# Reading the interface of a minibinder for a biotin/lipoyl attachment protein

The binder covers a surface of strands and loops on a biotin/lipoyl attachment protein from Eubacteriales. Methionines, prolines and leucines form nonpolar patches there, beside charged side chains and a stretch of exposed backbone. The binder is a 70-residue miniprotein with three helices. All structures and binding outcomes here are computed predictions, and none comes from an assay.

Target sequence: MSAKTYHIKLNGKVYEVEIEEVQKGQNPKPTVQNSAPQSKKEVATTQNSSGESVEAPMPGTIVNIMVKNGDQVKKGQVIAILEAMKMENEIVAPTDGTVISVDIEKGQNVNLGDSLVQIG

Starting binder: SPRRRERRLLQRYFRLFSYLIDREDDEAAERAFREFERRFRNSPDPFVRRAYENFERNFRRFMRRRRRAQ

Folding the sequences together gives this model.
């Protein structure tokens, strides 16, 4: 079994973290790609009319969604649960407002920065 | 761009936390969190600040529960 050491250089310091890798060749190509290539949605992220987008603060999987279009929310109110790093991460509204749209579904995988909810 | 670099560094920290939490190396996780806080707490990028605040809240809750279970 071999382990790899990772170096993270922060502010002039280097931190060493040893990570044991499973021999997994996770070269991500095989899994197909069911690639949802069909969602050319990446182009449509512009003009959101008037809302503030709540974006995924980390990659993970949506476990629960606590709001729906039209709901009033307050700053700090939990609007979704994202599972990442063996934690259920509560995602909260960054401001008061009304939910304009919910851009996610339960079970959906999200990446850093993906839109979750629009609040206006 | 500086924002893109900062967000990539943020992802690298999330990988580090994932590894440390999985191995239950709480001392290293807390050390990593202090550097994470210093680096991102006051980022000029609002997205990064919100990601910091979200992670801080959830990480502290998680670590409290882990200590209690021990």
């Amino acid at each position: 079994m071999s382990a790899k050491t990772y170096h993270i250089k922060l502010n002039g310091k280097v931190y060493e973290v040893e990570i044991e890798e499973v021999q997994k060749g996770q070269n991500p190509k095989p899994t197909v790609q069911n690639s949802a290539p069909q969602s050319k949605k990446e182009v449509a992220t512009t003009q959101n009319s008037s809302g503030e987008s709540v974006e995924a603060p980390m990659p993970g999987t949506i476990v629960n969604i606590m709001v729906k279009n039209g709901d009033q929310v307050k700053k700090g109110q939990v609007i979704a649960i994202l599972e990442a790093m063996k934690m259920e991460n509560e995602i909260v509204a960054p401001t008061d407002g009304t939910v304009i749209s919910v851009d996610i579904e339960k079970g959906q995988n999200v990446n850093l920065g993906d839109s979750l909810v629009q609040i206006g | 761009s500086p924002r893109r670099r900062e967000r990539r560094l943020l992802q690298r920290y999330f990988r580090l936390f994932s590894y440390l939490i999985d191995r239950e190396d709480d001392e290293a996780a807390e050390r990593a969190f202090r550097e994470f806080e210093r680096r991102f707490r006051n980022s000029p990028d609002p997205f990064v600040r919100r990601a910091y605040e979200n992670f801080e809240r959830n990480f502290r809750r998680f670590m409290r529960r882990r200590r209690r279970a021990q």

Each round is compared with the working design, the best so far, which begins as the starting binder. Target residues are marked as such; all others belong to the binder.

## Round 1: I21M, E24D and R61E

I21 grazes target M85 and M87, loop residue E24 has no steady partner, and R61 forms a salt bridge with target E90. Do these changes weaken or strengthen predicted binding?

Result: They weaken it and are dropped. M21 and D24 engage target K86, but D22 loses it, and the bridge to target E90 disappears. Placing E61 near another acid may contribute.

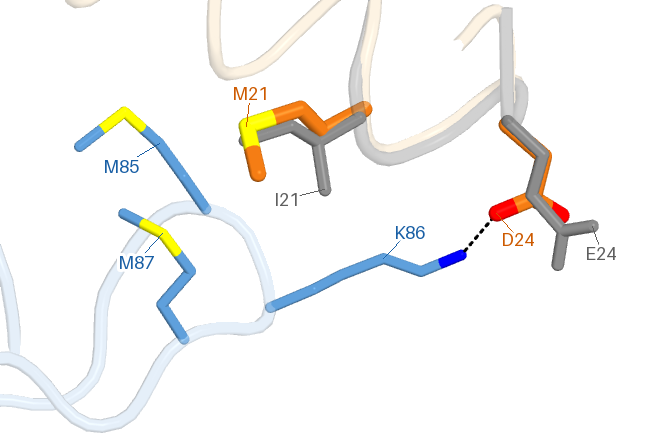
I21M and E24D beside target M85, K86 and M87, with old side chains gray, new ones orange and target residues blue. These views use one predicted model apiece and draw its polar contacts as dashes; the text follows the consensus of the predictions, so the two can differ.

## Round 2: L10A, Y13F and R57E

In helix 1, L10 rests on target L112 and Y13 on target L10. In helix 3, R57 lies against target V92. Is this variant a predicted improvement or a regression?

Result: A large regression, so it is discarded. No reliable pose emerges, leaving no contacts to explain the loss.

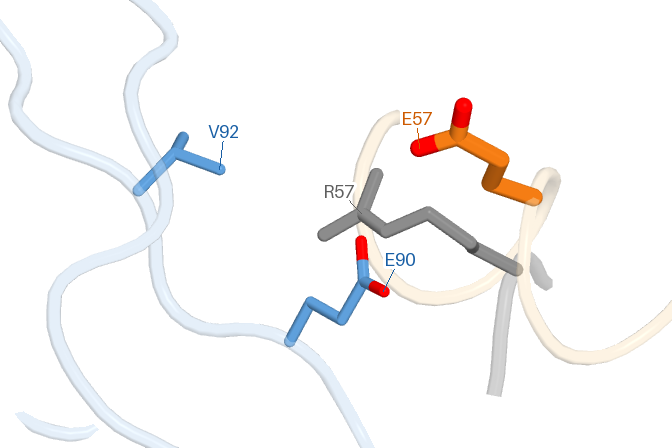
R57E with target E90 and V92.

## Round 3: S18Y

S18, in helix 1, only brushes target M85. Does tyrosine here cost anything in predicted binding?

Result: Yes, so serine stays. Y18 presses against target M85, and I21 gains contact with target M85 and K86. These added contacts do not explain the decline.

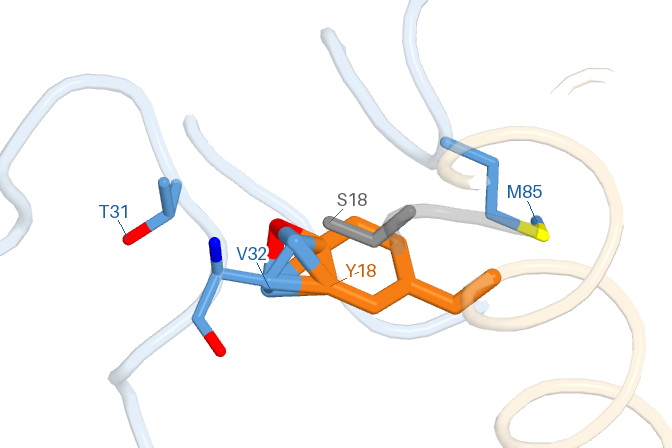
S18Y with target T31, V32 and M85.

## Round 4: N54F

N54, in helix 3, touches target P57 and hydrogen-bonds to the backbone of target E90. Imagine the working design with phenylalanine here: how would its predicted affinity compare?

Result: It is lower, and N54 stays. F54 contacts target P57, M58, N89 and I91, but its ring cannot make the hydrogen bond. That bond probably matters more than the extra packing.

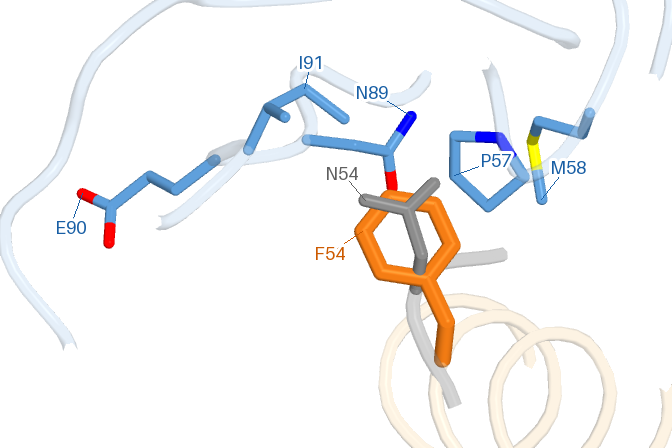
N54F with target P57, M58, N89, E90 and I91.

## Round 5: L10Y, A51Y and N54L

L10 meets target L112, while A51 and N54 sit against target P57, with N54 also bonding to the target backbone. Is this variant predicted to bind worse than the working design?

Result: Yes, far worse, and it is set aside. It cannot be placed on the target with confidence. Crowding by the tyrosines and loss of the asparagine amide are both possible causes.

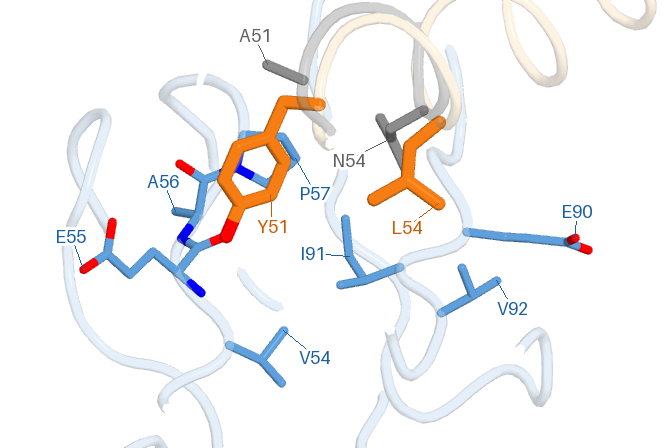
N54L and A51Y laid onto the earlier pose, near target A56, P57 and E90.

## Round 6: R38S, R57K and F62G

R38, in helix 2, has no lasting target contact. In helix 3, R57 leans on target V92 and F62 on target M87. Do these changes weaken or strengthen modelled binding?

Result: They weaken it greatly and are dropped. None of the new residues holds a contact. Glycine removes a nonpolar ring and tends to destabilize helices, which may account for part of the loss.

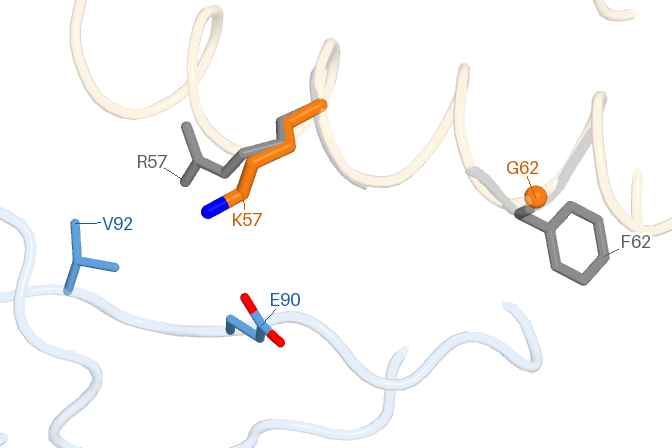
R57K and F62G with target E90 and V92.

## Round 7: F47K

F47, in helix 3, lies across target E55, A56, P57, L112 and G113. For predicted binding, is lysine an improvement or a regression?

Result: A regression, so F47 stays. K47 forms a salt bridge with target E55 but gives up the packing. An ion pair is apparently a poor trade for covering this patch.

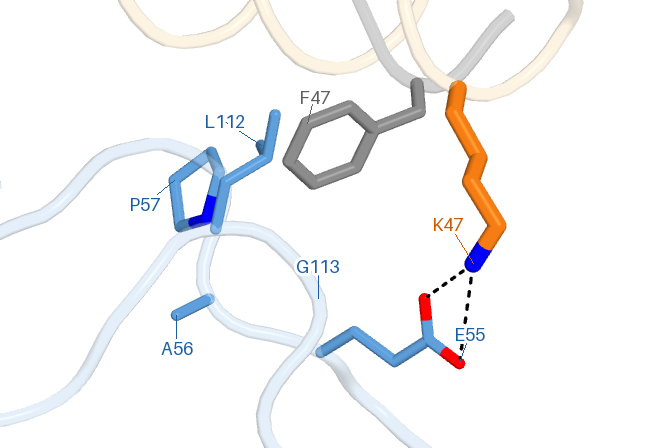
F47K with target E55, A56, P57, L112 and G113.

## Round 8: Y19I, R50V and R57E

Y19 touches target V17. R50, in helix 3, pairs with target E52 and rests on target P94, while R57 meets target V92. Do these changes cost any predicted binding?

Result: Yes, a great deal, and none is kept. I19 still reaches target V17, but V50 and E57 disengage. N58 and R61 also lose their bonds to target E90, perhaps because the new negative charge disturbs that region.

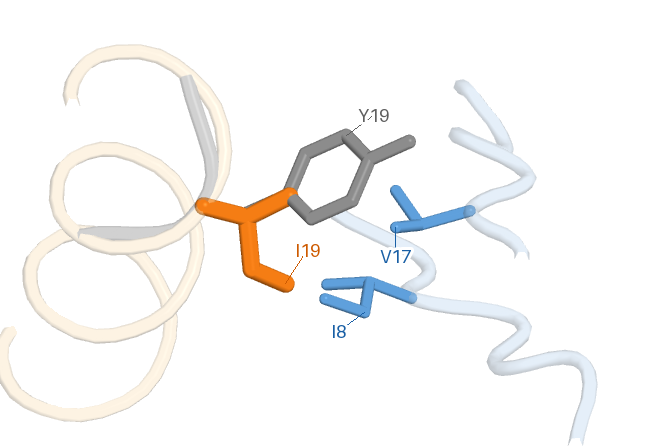
Y19I with target I8 and V17.

## Round 9: N58H

N58, in helix 3, lies against target N89 and hydrogen-bonds to the backbone of target E90. Imagine changing only this residue to histidine: how would computed affinity compare?

Result: It is much lower, so N58 stays. H58 keeps both contacts, yet N54 loses its backbone bond, R50 its salt bridge and R57 its packing. The larger ring may fit only by displacing its neighbours along the helix.

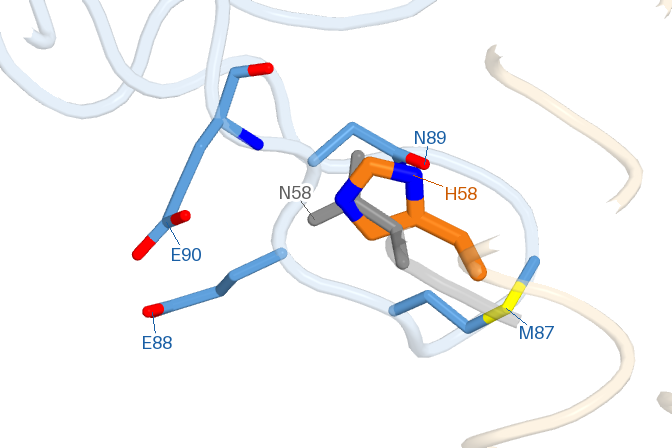
N58H with target M87, E88, N89 and E90.

## Round 10: L16I, F47V and A51M

L16, in helix 1, contacts target I8 and V17. F47 covers the patch around target P57 and L112, and A51 also meets target P57. Is this variant expected to bind worse?

Result: Yes, much worse, and it is discarded. I16 retains only target I8, V47 loses the patch, and M51 reaches target L112 as L10 lets go of it. Valine may be too short and methionine too bulky, though their effects are not separated.

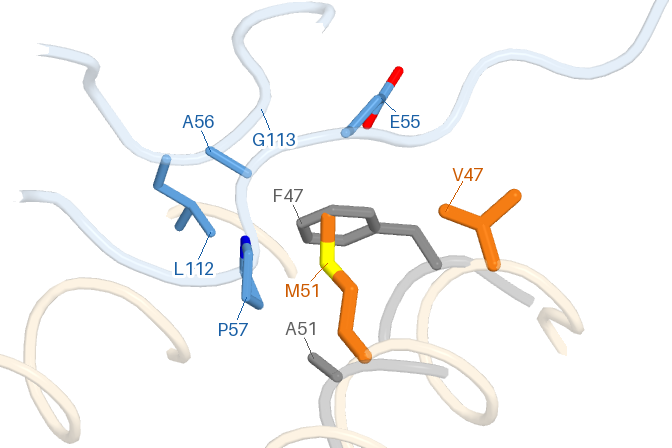
F47V and A51M with target E55, A56, P57, L112 and G113.

## Round 11: R12F, R50K and F55L

R12 hydrogen-bonds to the backbone of target H7, R50 pairs with target E52, and F55 nestles among target M58, M85 and M87. Do these changes weaken or strengthen predicted binding?

Result: They weaken it sharply and are dropped. F12 trades the bond for packing against target Y6 and I8, K50 only skims target E52, and L55 misses target M87. Poorer coverage of the methionines is one plausible cause.

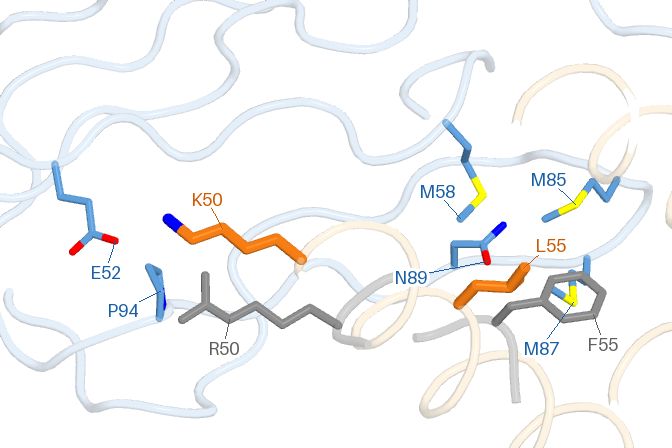
F55L and R50K with target E52, M58, M85, M87 and P94.

## Round 12: Q11L

Q11, in helix 1, makes only glancing contact with target L112. In computed binding, is leucine an improvement or a regression?

Result: An improvement, and Q11L joins the working design. L11 settles against target P59 and L112, whose nonpolar side chains probably suit leucine better than a polar amide. The gain comes even though L16 loses target I8 and Y19 loses target V17.

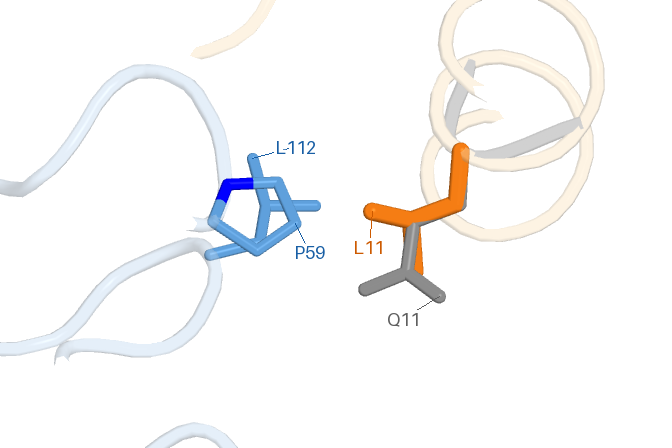
Q11L with target P59 and L112.

## Round 13: F47M

F47 now touches target E55, A56, L112 and G113. Does methionine cost anything in predicted binding?

Result: No, it holds about level, and the working design keeps F47. M47 retains target L112 and G113, while the pose shifts and L16, Y19 and R31 gain contacts. Given the lysine result, a large nonpolar side chain seems to matter more than an aromatic ring.

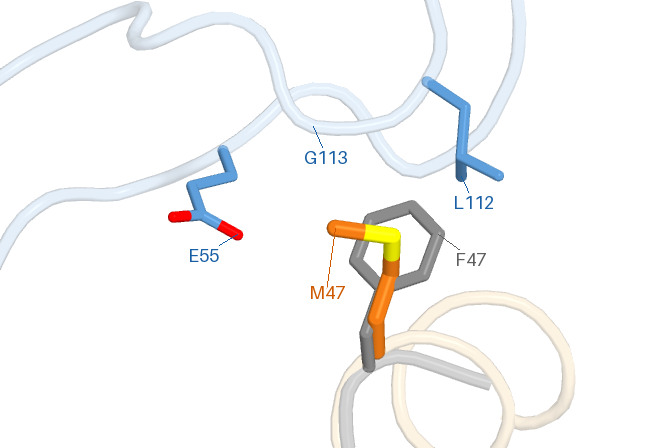
F47M with target E55, L112 and G113.

## Round 14: R8W, I21Y and F59L

In helix 1, R8 has no steady partner and I21 rests on target M87, which F59 brushes from helix 3. Imagine making all three changes: how would predicted affinity compare?

Result: It is far lower, and none is kept. W8 finds no partner, Y21 leaves target M87 and grazes target M85, and L59 stays marginal. These modest differences do not explain so large a loss.

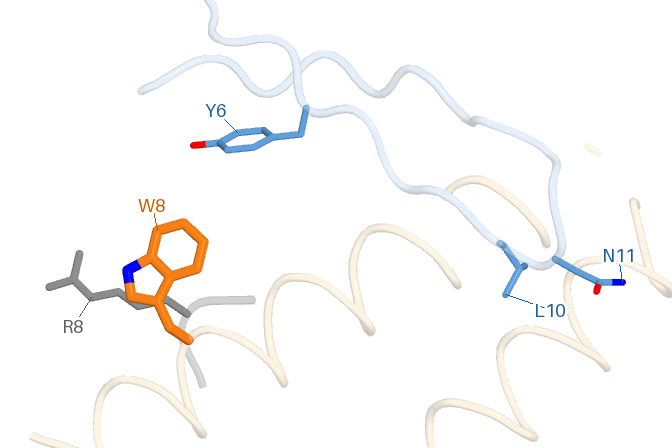
R8W with target Y6, L10 and N11.

## Round 15: R8V, R15N and R57K

R8 and R15 lack stable contacts, while R57 now holds target E90 through a salt bridge and a backbone hydrogen bond. Is this variant predicted to bind worse?

Result: Yes, and it is set aside. V8 stays unengaged, N15 skims target V17 and I19, and K57 hardly reaches target E90. Lysine may be unable to reproduce the bonding of arginine's broader head group.

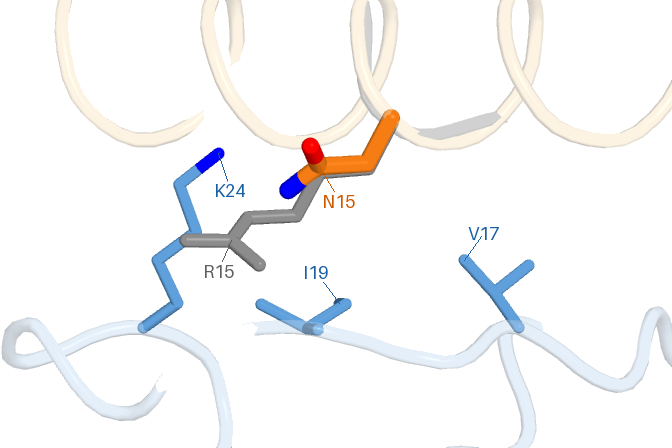
R15N with target V17, I19 and K24.

## Round 16: D22E, A28G and R50Y

D22 and R50 form salt bridges with target K86 and E52, respectively. A28, in helix 2, has no steady contact. Do these changes weaken or strengthen predicted binding?

Result: They strengthen it, and all three are kept. E22 lies against target K86, G28 grazes target Y15, and F14 gains target P59. Y50 rests on target P57 and hydrogen-bonds to the backbone of target E55. Aromatic rings pair well with proline, making Y50 a plausible contributor, but no change is tested alone.

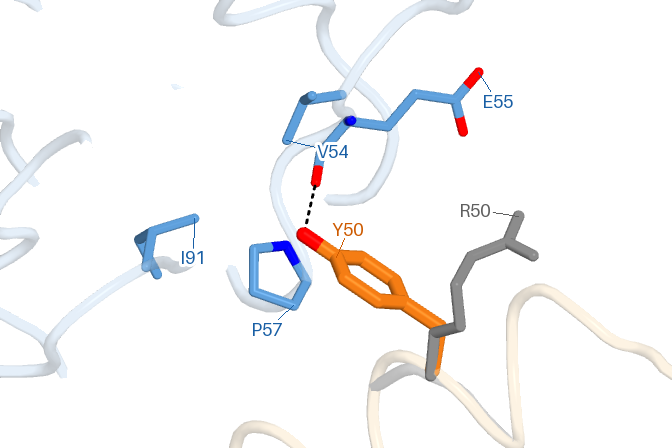
R50Y with target V54, E55, P57 and I91.

## The best design

The best design carries Q11L, D22E, A28G and R50Y. It is predicted to bind far better than the starting binder, and its interface is modelled with confidence.

Final sequence: SPRRRERRLLLRYFRLFSYLIEREDDEGAERAFREFERRFRNSPDPFVRYAYENFERNFRRFMRRRRRAQ

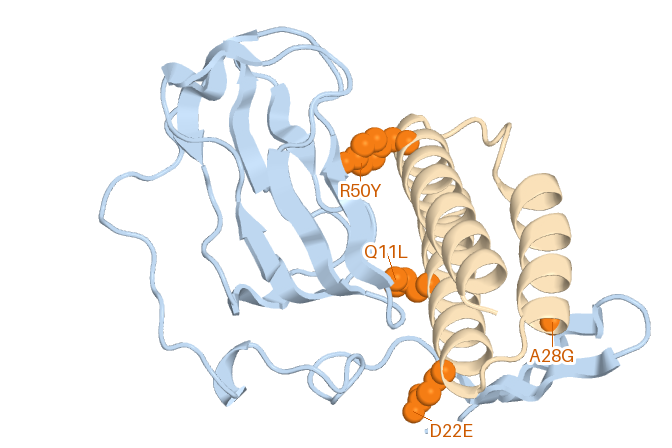
The final complex, with the target pale blue, the binder pale orange and the changed side chains as orange spheres.

## What this target wants

The predictions favor nonpolar coverage of the target's methionines and nearby loops. F14, I21, F55 and F62 together cover target M58, M85 and M87, while L10, L11 and F47 gather around target L112. Leucine is preferred to glutamine at position 11. Position 47 accepts phenylalanine or methionine and fares worse with lysine.

Along helix 3, they favor asparagines at 54 and 58, bonded to the backbone of target E90. Arginines at 57 and 61, a small alanine at 51 and tyrosine at 50 also appear favorable, although that evidence comes only from combined changes.

The predictions argue against rings at 54 or 58 and tyrosine at 18. More tentatively, they disfavor acids near target E90 and shrinking the phenylalanines at 47, 55 or 62 to short side chains. Extra contacts alone do not ensure better predicted binding, especially when they cost a hydrogen bond to the backbone of target E90.